# Recognition of an IS1595 family transposase by a helical minibinder

The target was an IS1595 family transposase from Hyphomicrobiales, or possibly one domain of that protein. Its binding site was a largely helical surface, rich in aromatic and aliphatic side chains and bordered by loops and charged residues.

Target sequence: MSKSKSPLFSVRDFFTRFPDDDACLNHIMEVRFGMKHPCRKCLNVATFHRLSKVRAFACSHCGDHVHPTAGTVFEDTRTPLQSWFYAIYLLVTTRHGVSGKELQRQLGVTYKTAYRMGMKIRELIGSLQDFDMLQGHVEMDEAYVLSSRHTRSRRGW

The binder had 66 residues, arranged as an acidic N-terminal loop followed by two helices.

Starting binder sequence: QEEEEEEESETYRRFMILLRLFILFFGIKRLKKMAKSKKNKKAYKIMKEAMDELFKKVIKEVKEEQ

Structure prediction before any mutation:
Amino acid sequence: MSKSKSPLFSVRDFFTRFPDDDACLNHIMEVRFGMKHPCRKCLNVATFHRLSKVRAFACSHCGDHVHPTAGTVFEDTRTPLQSWFYAIYLLVTTRHGVSGKELQRQLGVTYKTAYRMGMKIRELIGSLQDFDMLQGHVEMDEAYVLSSRHTRSRRGW
Amino acid sequence: QEEEEEEESETYRRFMILLRLFILFFGIKRLKKMAKSKKNKKAYKIMKEAMDELFKKVIKEVKEEQ
């Protein structure tokens, strides 16, 4: 099993990586908490198990539930998690951005839903810029590479 | 070992980084709201430190890419 890197991230690669909402939920759990981490209730470092009836994981020691979507834009959404991940994929792969119409067409959702999803993703992008700019004299995030007003040598992409 | 000059291999990295930031950004804002209650300040501190470490890893990956 070599580390043969696919230089392309096609739509097929996306769906292989995220074939369903459970895969997306597992990814959110890994990113936010990891499957093994200090439990917020009992404070033991515990493995968390996927529950079958709810979008949650349970601490192996005390049974406390962690809902990986809580506090994210995915909280209480009726749109599949995979659709959210795919919307982000489309925004990254399309050089000129993605219109609400294109999101609607690609996701098979209502136009209102597509527009709101796009706005939430753009809200993140704007918040990252505002957060850095509003805190300009505190500690700039040097890994922040998207700045239409800044020309740093590190920007050399 | 594959070069990263292809536009689409850069696309994968940007997607994974943006996805991680998308997940972490709103989660961090939610944790700050929970901290106002001070109900479980030890658990909040531990979780916040874990989230900060994950965020640092994402930023480090971005710096390593470009």

All structures and binding changes described here were computed by modelling each variant's interface, and none was measured. Mutations were made only in the binder, and each variant was compared with its parent, the best design up to that point.

## The first helix and the ends of the chain

The first variant carried phenylalanine in place of Tyr12, valine in place of Ile23 and leucine in place of Phe26. In the parent, Tyr12 lay against target Phe9, Ile23 sat among target Ile28, Val31, Arg32 and Phe74, and Phe26 met target Val73 and Glu123. Together the mutations were predicted to impair binding severely, and no reliable bound arrangement emerged. Each removed part of a contacting side chain, so small losses may have accumulated, although their shares could not be separated.

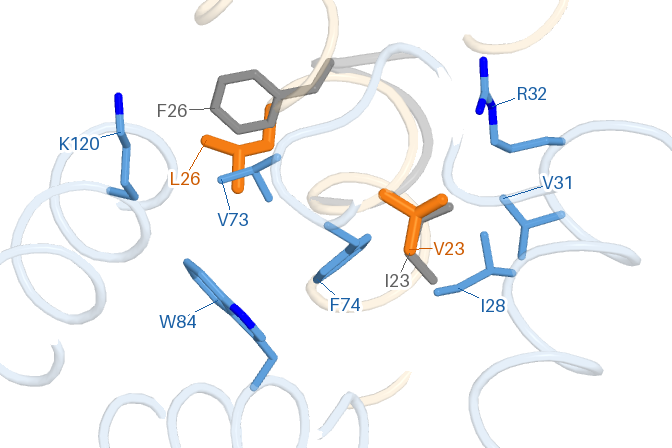
Valine in place of Ile23 and leucine in place of Phe26, with old side chains in gray, new ones in orange, and target residues including Val31, Val73 and Phe74 in blue. Dashes in these pictures mark polar contacts in a single prediction; the text goes by what most predictions agree on, which may be fewer bonds.

Phenylalanine was next put in place of Leu21, which only grazed target Leu124 and Leu128. This mutation was predicted to impair binding. The ring packed against both leucines, but the binder shifted, separating its Glu8 from target Leu8 and its Phe26 from target Glu123. The larger side chain probably acted as a wedge, gaining local contact at the expense of the overall fit.

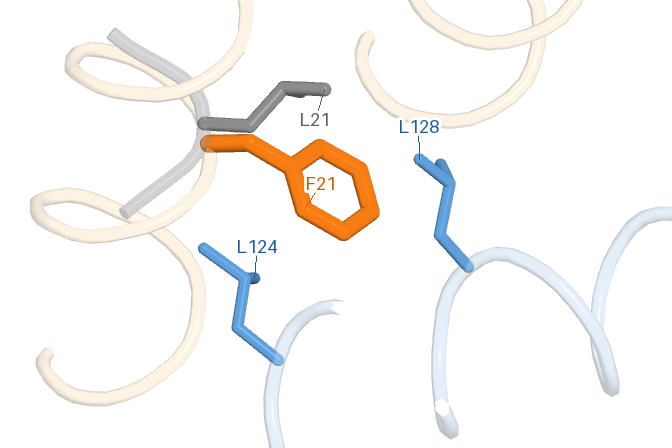
Phenylalanine in place of Leu21, beside target Leu124 and Leu128.

At the C-terminus, valine was introduced in place of Gln66, which had no lasting contact with the target. Predicted binding was essentially unchanged, and the parent was kept. Valine found no steady partner either, as might be expected at a free chain end.

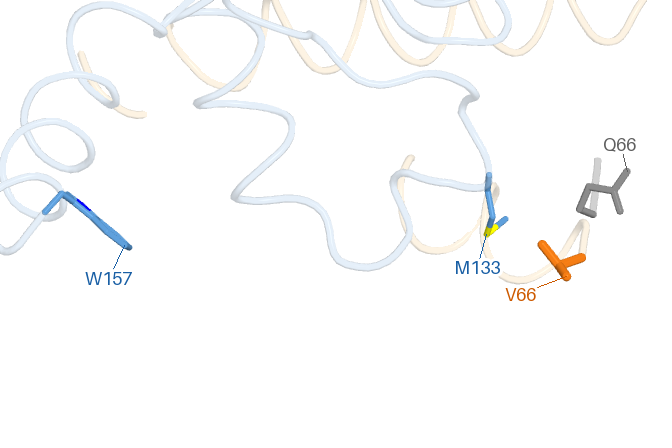
Valine in place of Gln66, with target Met133 and Trp157.

Another variant had lysine in place of Phe22, whose ring was surrounded by target Val73, Phe74, Trp84, Ile88, Lys120, Ile121 and Leu124. A large impairment of binding was predicted, and the binder could no longer be placed with confidence. The likely cause was the cost of stripping water from a charged amino group in a mostly nonpolar pocket, with a like charge nearby on target Lys120.

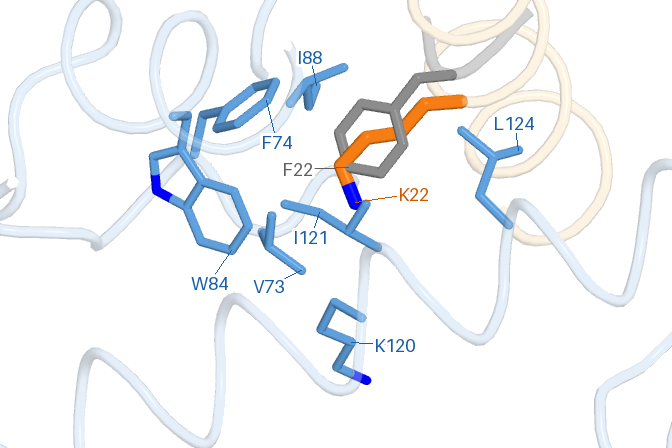
Lysine in place of Phe22, among target residues including Phe74, Trp84, Ile88 and Leu124.

Leucine in place of Arg14 was then paired with valine in place of Leu21. Both original residues were peripheral, with Arg14 brushing target Val92 and Leu21 just reaching target Leu124 and Leu128. The pair was predicted to impair binding and left the geometry of the complex uncertain. The parent's light contacts did not explain this result.

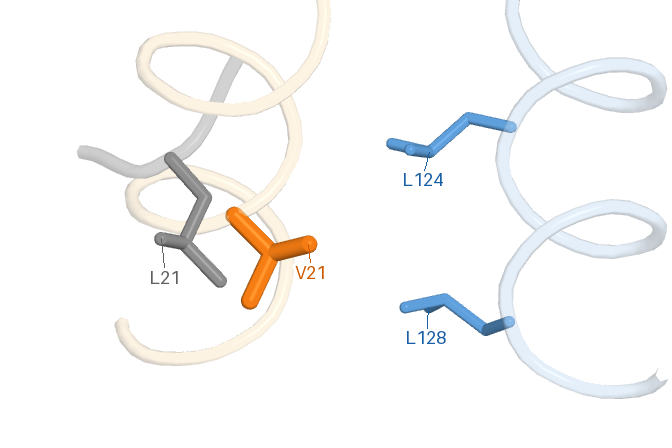
Valine in place of Leu21, near target Leu124 and Leu128.

A further variant combined tyrosine in place of Leu21, lysine in place of Ile23 and isoleucine in place of Phe26. Leu21 lay at the margin, whereas Ile23 filled the space by target Ile28, Val31, Arg32 and Phe74, and Phe26 rested on target Val73 and Glu123. The prediction was for greatly impaired binding, with no dependable model of the complex. Lysine seemed poorly suited to a nonpolar patch beside an arginine, but extra bulk at binder position 21 or loss of the ring at 26 could also have contributed.

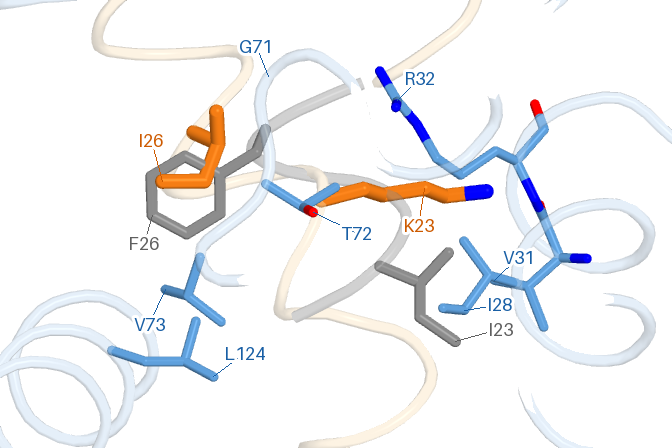
Lysine in place of Ile23 and isoleucine in place of Phe26, with target residues including Ile28, Val31, Arg32 and Val73.

Phenylalanine in place of the marginal Leu21 returned alongside isoleucine in place of Leu19, a residue that contacted target Phe18, His27 and Phe85. This combination was predicted to impair binding, and its position on the target was unresolved. Phe21 had already been unfavorable alone, so the result said little about Ile19.

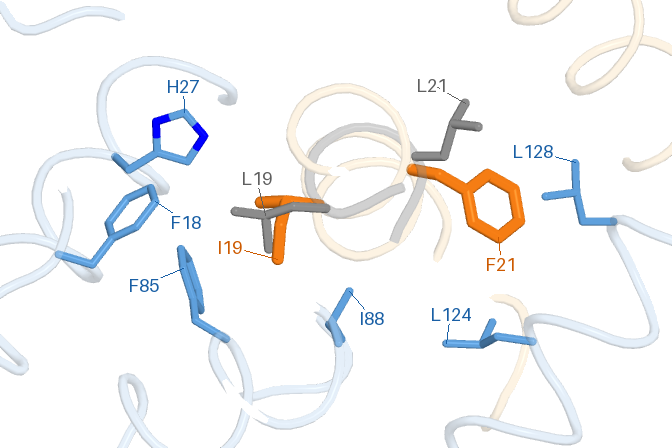
Isoleucine in place of Leu19 and phenylalanine in place of Leu21, with target residues including Phe18, Phe85, Leu124 and Leu128.

Tyrosine in place of Glu6, a loop residue without a steady partner, was combined with alanine in place of Leu21, at the fringe of target Leu124 and Leu128. The variant was predicted to improve binding and became the parent. Tyr6 packed against target Phe9 and Asp13 and formed a hydrogen bond to the aspartate. Ala21 kept only a glancing contact with target Leu124, and binder Glu8 left target Leu8. Tyrosine plausibly extended the interface by offering both a ring and a hydroxyl to a mixed surface, but the small, helix-favoring alanine may also have helped.

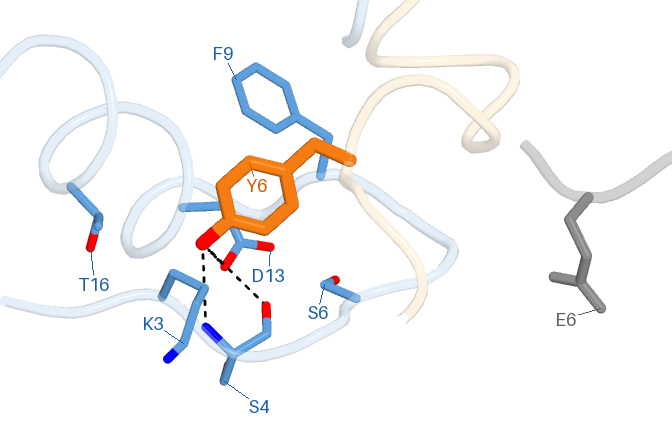
Tyrosine in place of Glu6, near target Phe9, Asp13 and Thr16, with the earlier binder superimposed on the variant's pose.

## The central pocket and the second helix

The next variant had leucine in place of Phe22, tyrosine in place of Ala43 and methionine in place of Gln66. Phe22 occupied the central nonpolar pocket, Ala43 had no regular target contact, and Gln66 now skimmed target Asp132. Predicted binding stayed about level, and none of these mutations was retained. Leu22 still met target Val73, Phe74, Ile88 and Leu124 but did not reach Trp84, Lys120 or Ile121. Tyr43 gained packing and a hydrogen bond with target Arg40, Met66 was unengaged, and binder Leu18 lost contact with target Val92. The pocket appeared to accept a smaller hydrophobic residue, although Tyr43 may have masked a cost.

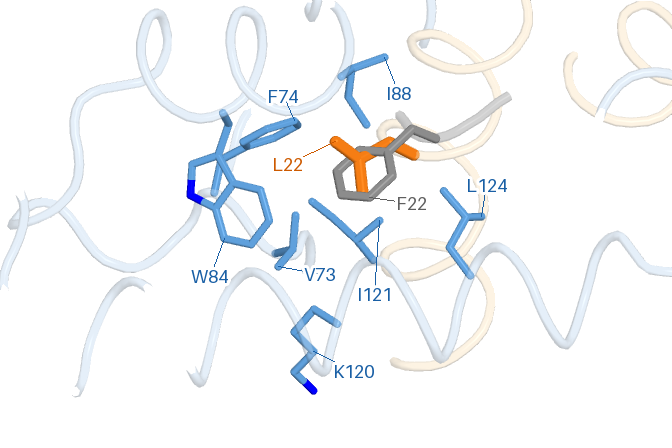
Leucine in place of Phe22, among target residues including Val73, Phe74, Trp84 and Ile88.

Lysine in place of Glu8, isoleucine in place of Gly27 and arginine in place of Ile59 were introduced together. Glu8 had no steady partner, Gly27 scarcely reached target Arg32, Gly71 and Thr72, and Ile59 lay against target Leu128 and Phe131. Binding was predicted to improve, and all three mutations were carried forward. In a shifted complex, Lys8 met target Pro7, Ile27 packed against target Arg32 and Thr72, and Arg59 formed a salt bridge with target Asp132. Target Arg17 also gained packing from binder Tyr6 and a hydrogen bond from binder Tyr12. Replacing glycine could have filled a gap and steadied the helix, but that effect could not be separated from the new charge pair or the loop contacts.

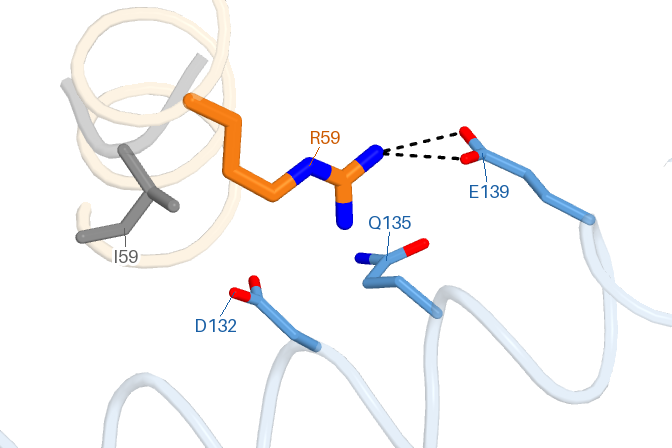
Arginine in place of Ile59, near target Asp132, Gln135 and Glu139, with the earlier binder superimposed on the variant's pose.

## The charged rim

One variant removed two positive charges, with phenylalanine in place of Arg20 and glutamine in place of Arg30. Arg20 leaned on target Val31, while Arg30 contacted target Gly71 and made a salt bridge with target Glu75. These mutations were predicted to impair binding. Phe20 kept the valine contact, but Gln30 lost the bridge and hardly reached the glycine. As the binder moved, its Ser9 traded contact with target Leu8 for a hydrogen bond to the backbone of target Pro7, and its Leu19 parted from target Ile88. The missing charge pair was a plausible cause, though Phe20 could not be excluded.

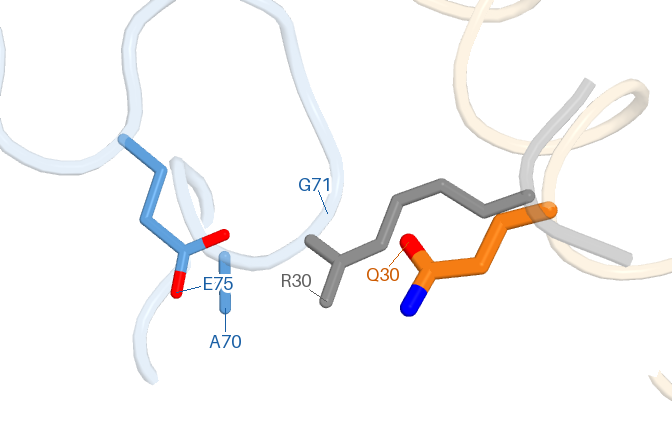
Glutamine in place of Arg30, beside target Ala70, Gly71 and Glu75.

Asparagine was then put in place of Arg59, the salt-bridge partner of target Asp132. Little change in binding was predicted, and arginine stayed in the parent. The binder readjusted, with Asn59 lying against target Phe131. Either this bridge contributed little or the new packing made up for it.

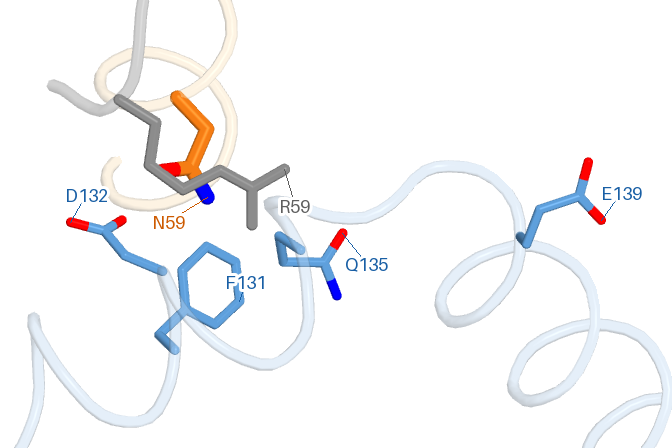
Asparagine in place of Arg59, with target Phe131, Asp132, Gln135 and Glu139.

In the N-terminal loop, methionine was tried in place of Glu5, which rested against target Pro7. The mutation was predicted to leave binding much as it was and was not kept. Met5 only brushed the proline, while a shift brought binder Met16 against target His27 and let binder Arg59 donate a hydrogen bond to the backbone of target Phe131. Small gains and losses may have cancelled.

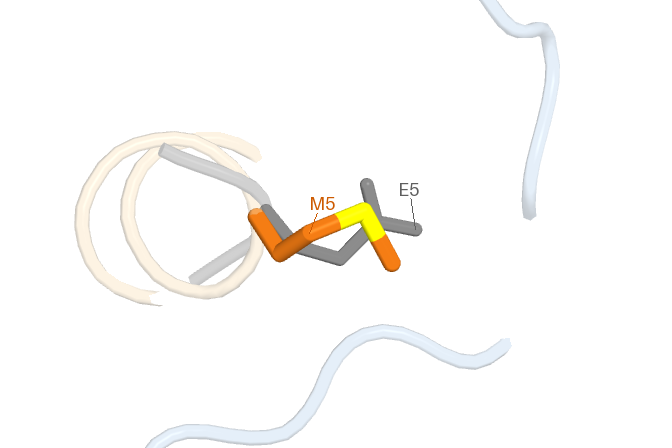
Methionine in place of Glu5, with the earlier binder overlaid on the variant's pose and no target residue near enough to draw.

Another single mutation put asparagine in place of Lys57, a second-helix residue that made no persistent contact with the target. It was predicted to improve binding and passed into the parent. Asn57 had no steady partner either, but the binder settled differently, with its Met16 against target His27 and its Lys56 against target Phe131. The benefit was presumably indirect, since contacts at the mutated position did not account for it.

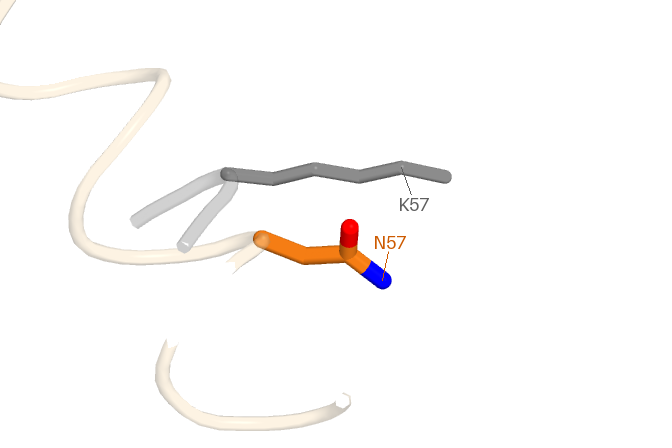
Asparagine in place of Lys57, with no target residue close enough to be shown.

## The aromatic patch and its edge

Histidine in place of Phe15 was combined with isoleucine in place of Leu19. Phe15 nestled among target Phe9, Phe14, Phe18, Ile88, Tyr89 and Val92, and Leu19 adjoined target Phe18, His27, Phe85 and Ile88. The variant was predicted to impair binding sharply and yielded no convincing complex. Histidine kept a ring, but its polar nitrogens were probably ill matched to these hydrophobic surroundings. This variant alone could not divide the loss between the mutations.

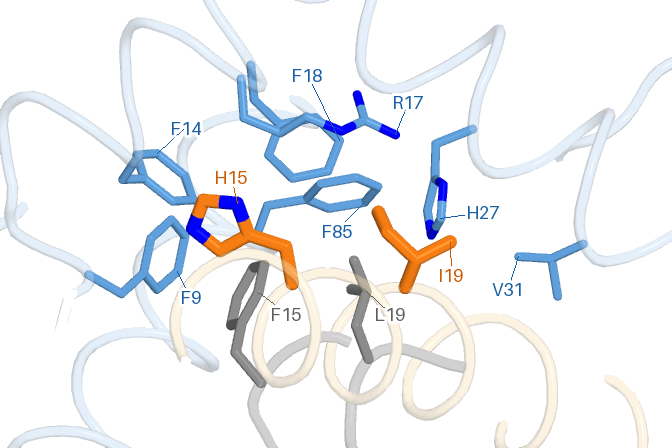
Histidine in place of Phe15 and isoleucine in place of Leu19, overlaid on the parent's pose near target Phe9, Phe14, Phe18 and Phe85.

Isoleucine was introduced in place of Arg14, which made only faint contact with target Val92. Improved binding was predicted, and the mutation was retained. Ile14 touched the valine just as lightly, and binder Leu19 lost its contact with target Ile88, so added packing did not explain the gain. A nonpolar residue may have suited this edge, although the earlier variant pairing Leu14 with Val21 showed that hydrophobicity here was no guarantee.

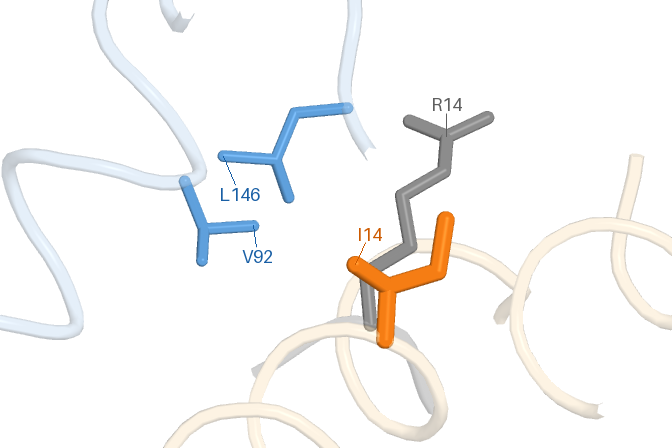
Isoleucine in place of Arg14, near target Val92 and Leu146.

Isoleucine in place of Leu19 was then examined alone, in a parent where the leucine contacted target Phe18, His27 and Phe85. Predicted binding hardly moved, and leucine was kept. Ile19 packed against target Phe85 and Ile88, while binder Ile23 lost touch with target Phe74. This tolerance suggested that Phe21 and His15 had been the main liabilities in the earlier variants containing Ile19, although those had different parents.

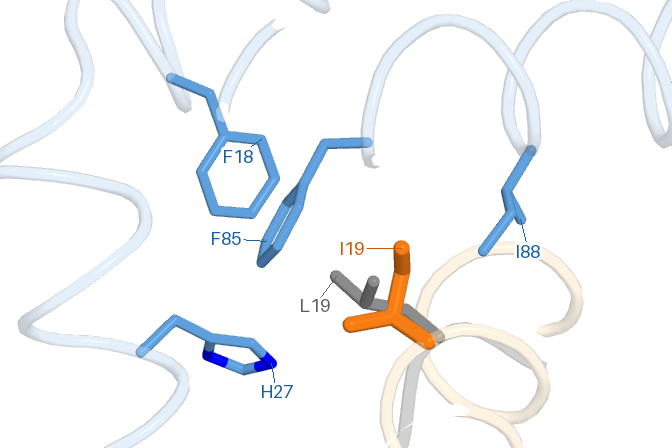
Isoleucine in place of Leu19, among target Phe18, His27, Phe85 and Ile88.

## The interface as a whole

The best design carried Tyr6, Lys8, Ile14, Ala21, Ile27, Asn57 and Arg59. Together these mutations were predicted to improve binding greatly over the starting design, and the interface was modelled with confidence.

Final binder sequence: QEEEEYEKSETYRIFMILLRAFILFFIIKRLKKMAKSKKNKKAYKIMKEAMDELFKNVRKEVKEEQ

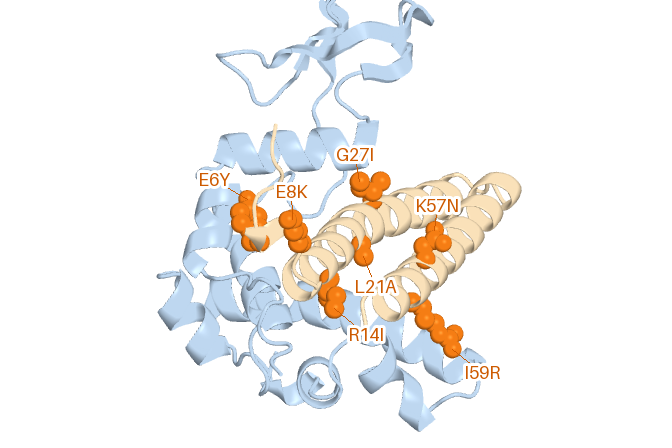
The final complex, with the target in pale blue, the binder in pale orange and side chains that differ from the start as orange spheres.

The predictions favored a binder whose first helix presented a continuous hydrophobic face, with Phe15 in the target's aromatic patch, Phe22 in the central pocket, and Leu19, Ile23 and Phe26 alongside. Position 19 accepted either leucine or isoleucine, whereas leucine at 22 was tolerated in the one combination tried. Variants that put polar or charged residues at 15, 22 or 23, or trimmed several contacting side chains at once, fared worst. Position 21 was small in the best design, and a bulky ring there was disfavored.

Around this core, the predictions favored designs with tyrosine at 6 beside target Phe9 and Asp13, an aliphatic side chain at 27 against target Arg32 and Thr72, and arginine at 30 paired with target Glu75, although each preference was inferred from combined mutations. The salt bridge from binder position 59 appeared replaceable. Isoleucine at 14 and asparagine at 57 were each favored over the original basic residue, despite making little or no direct contact with the target.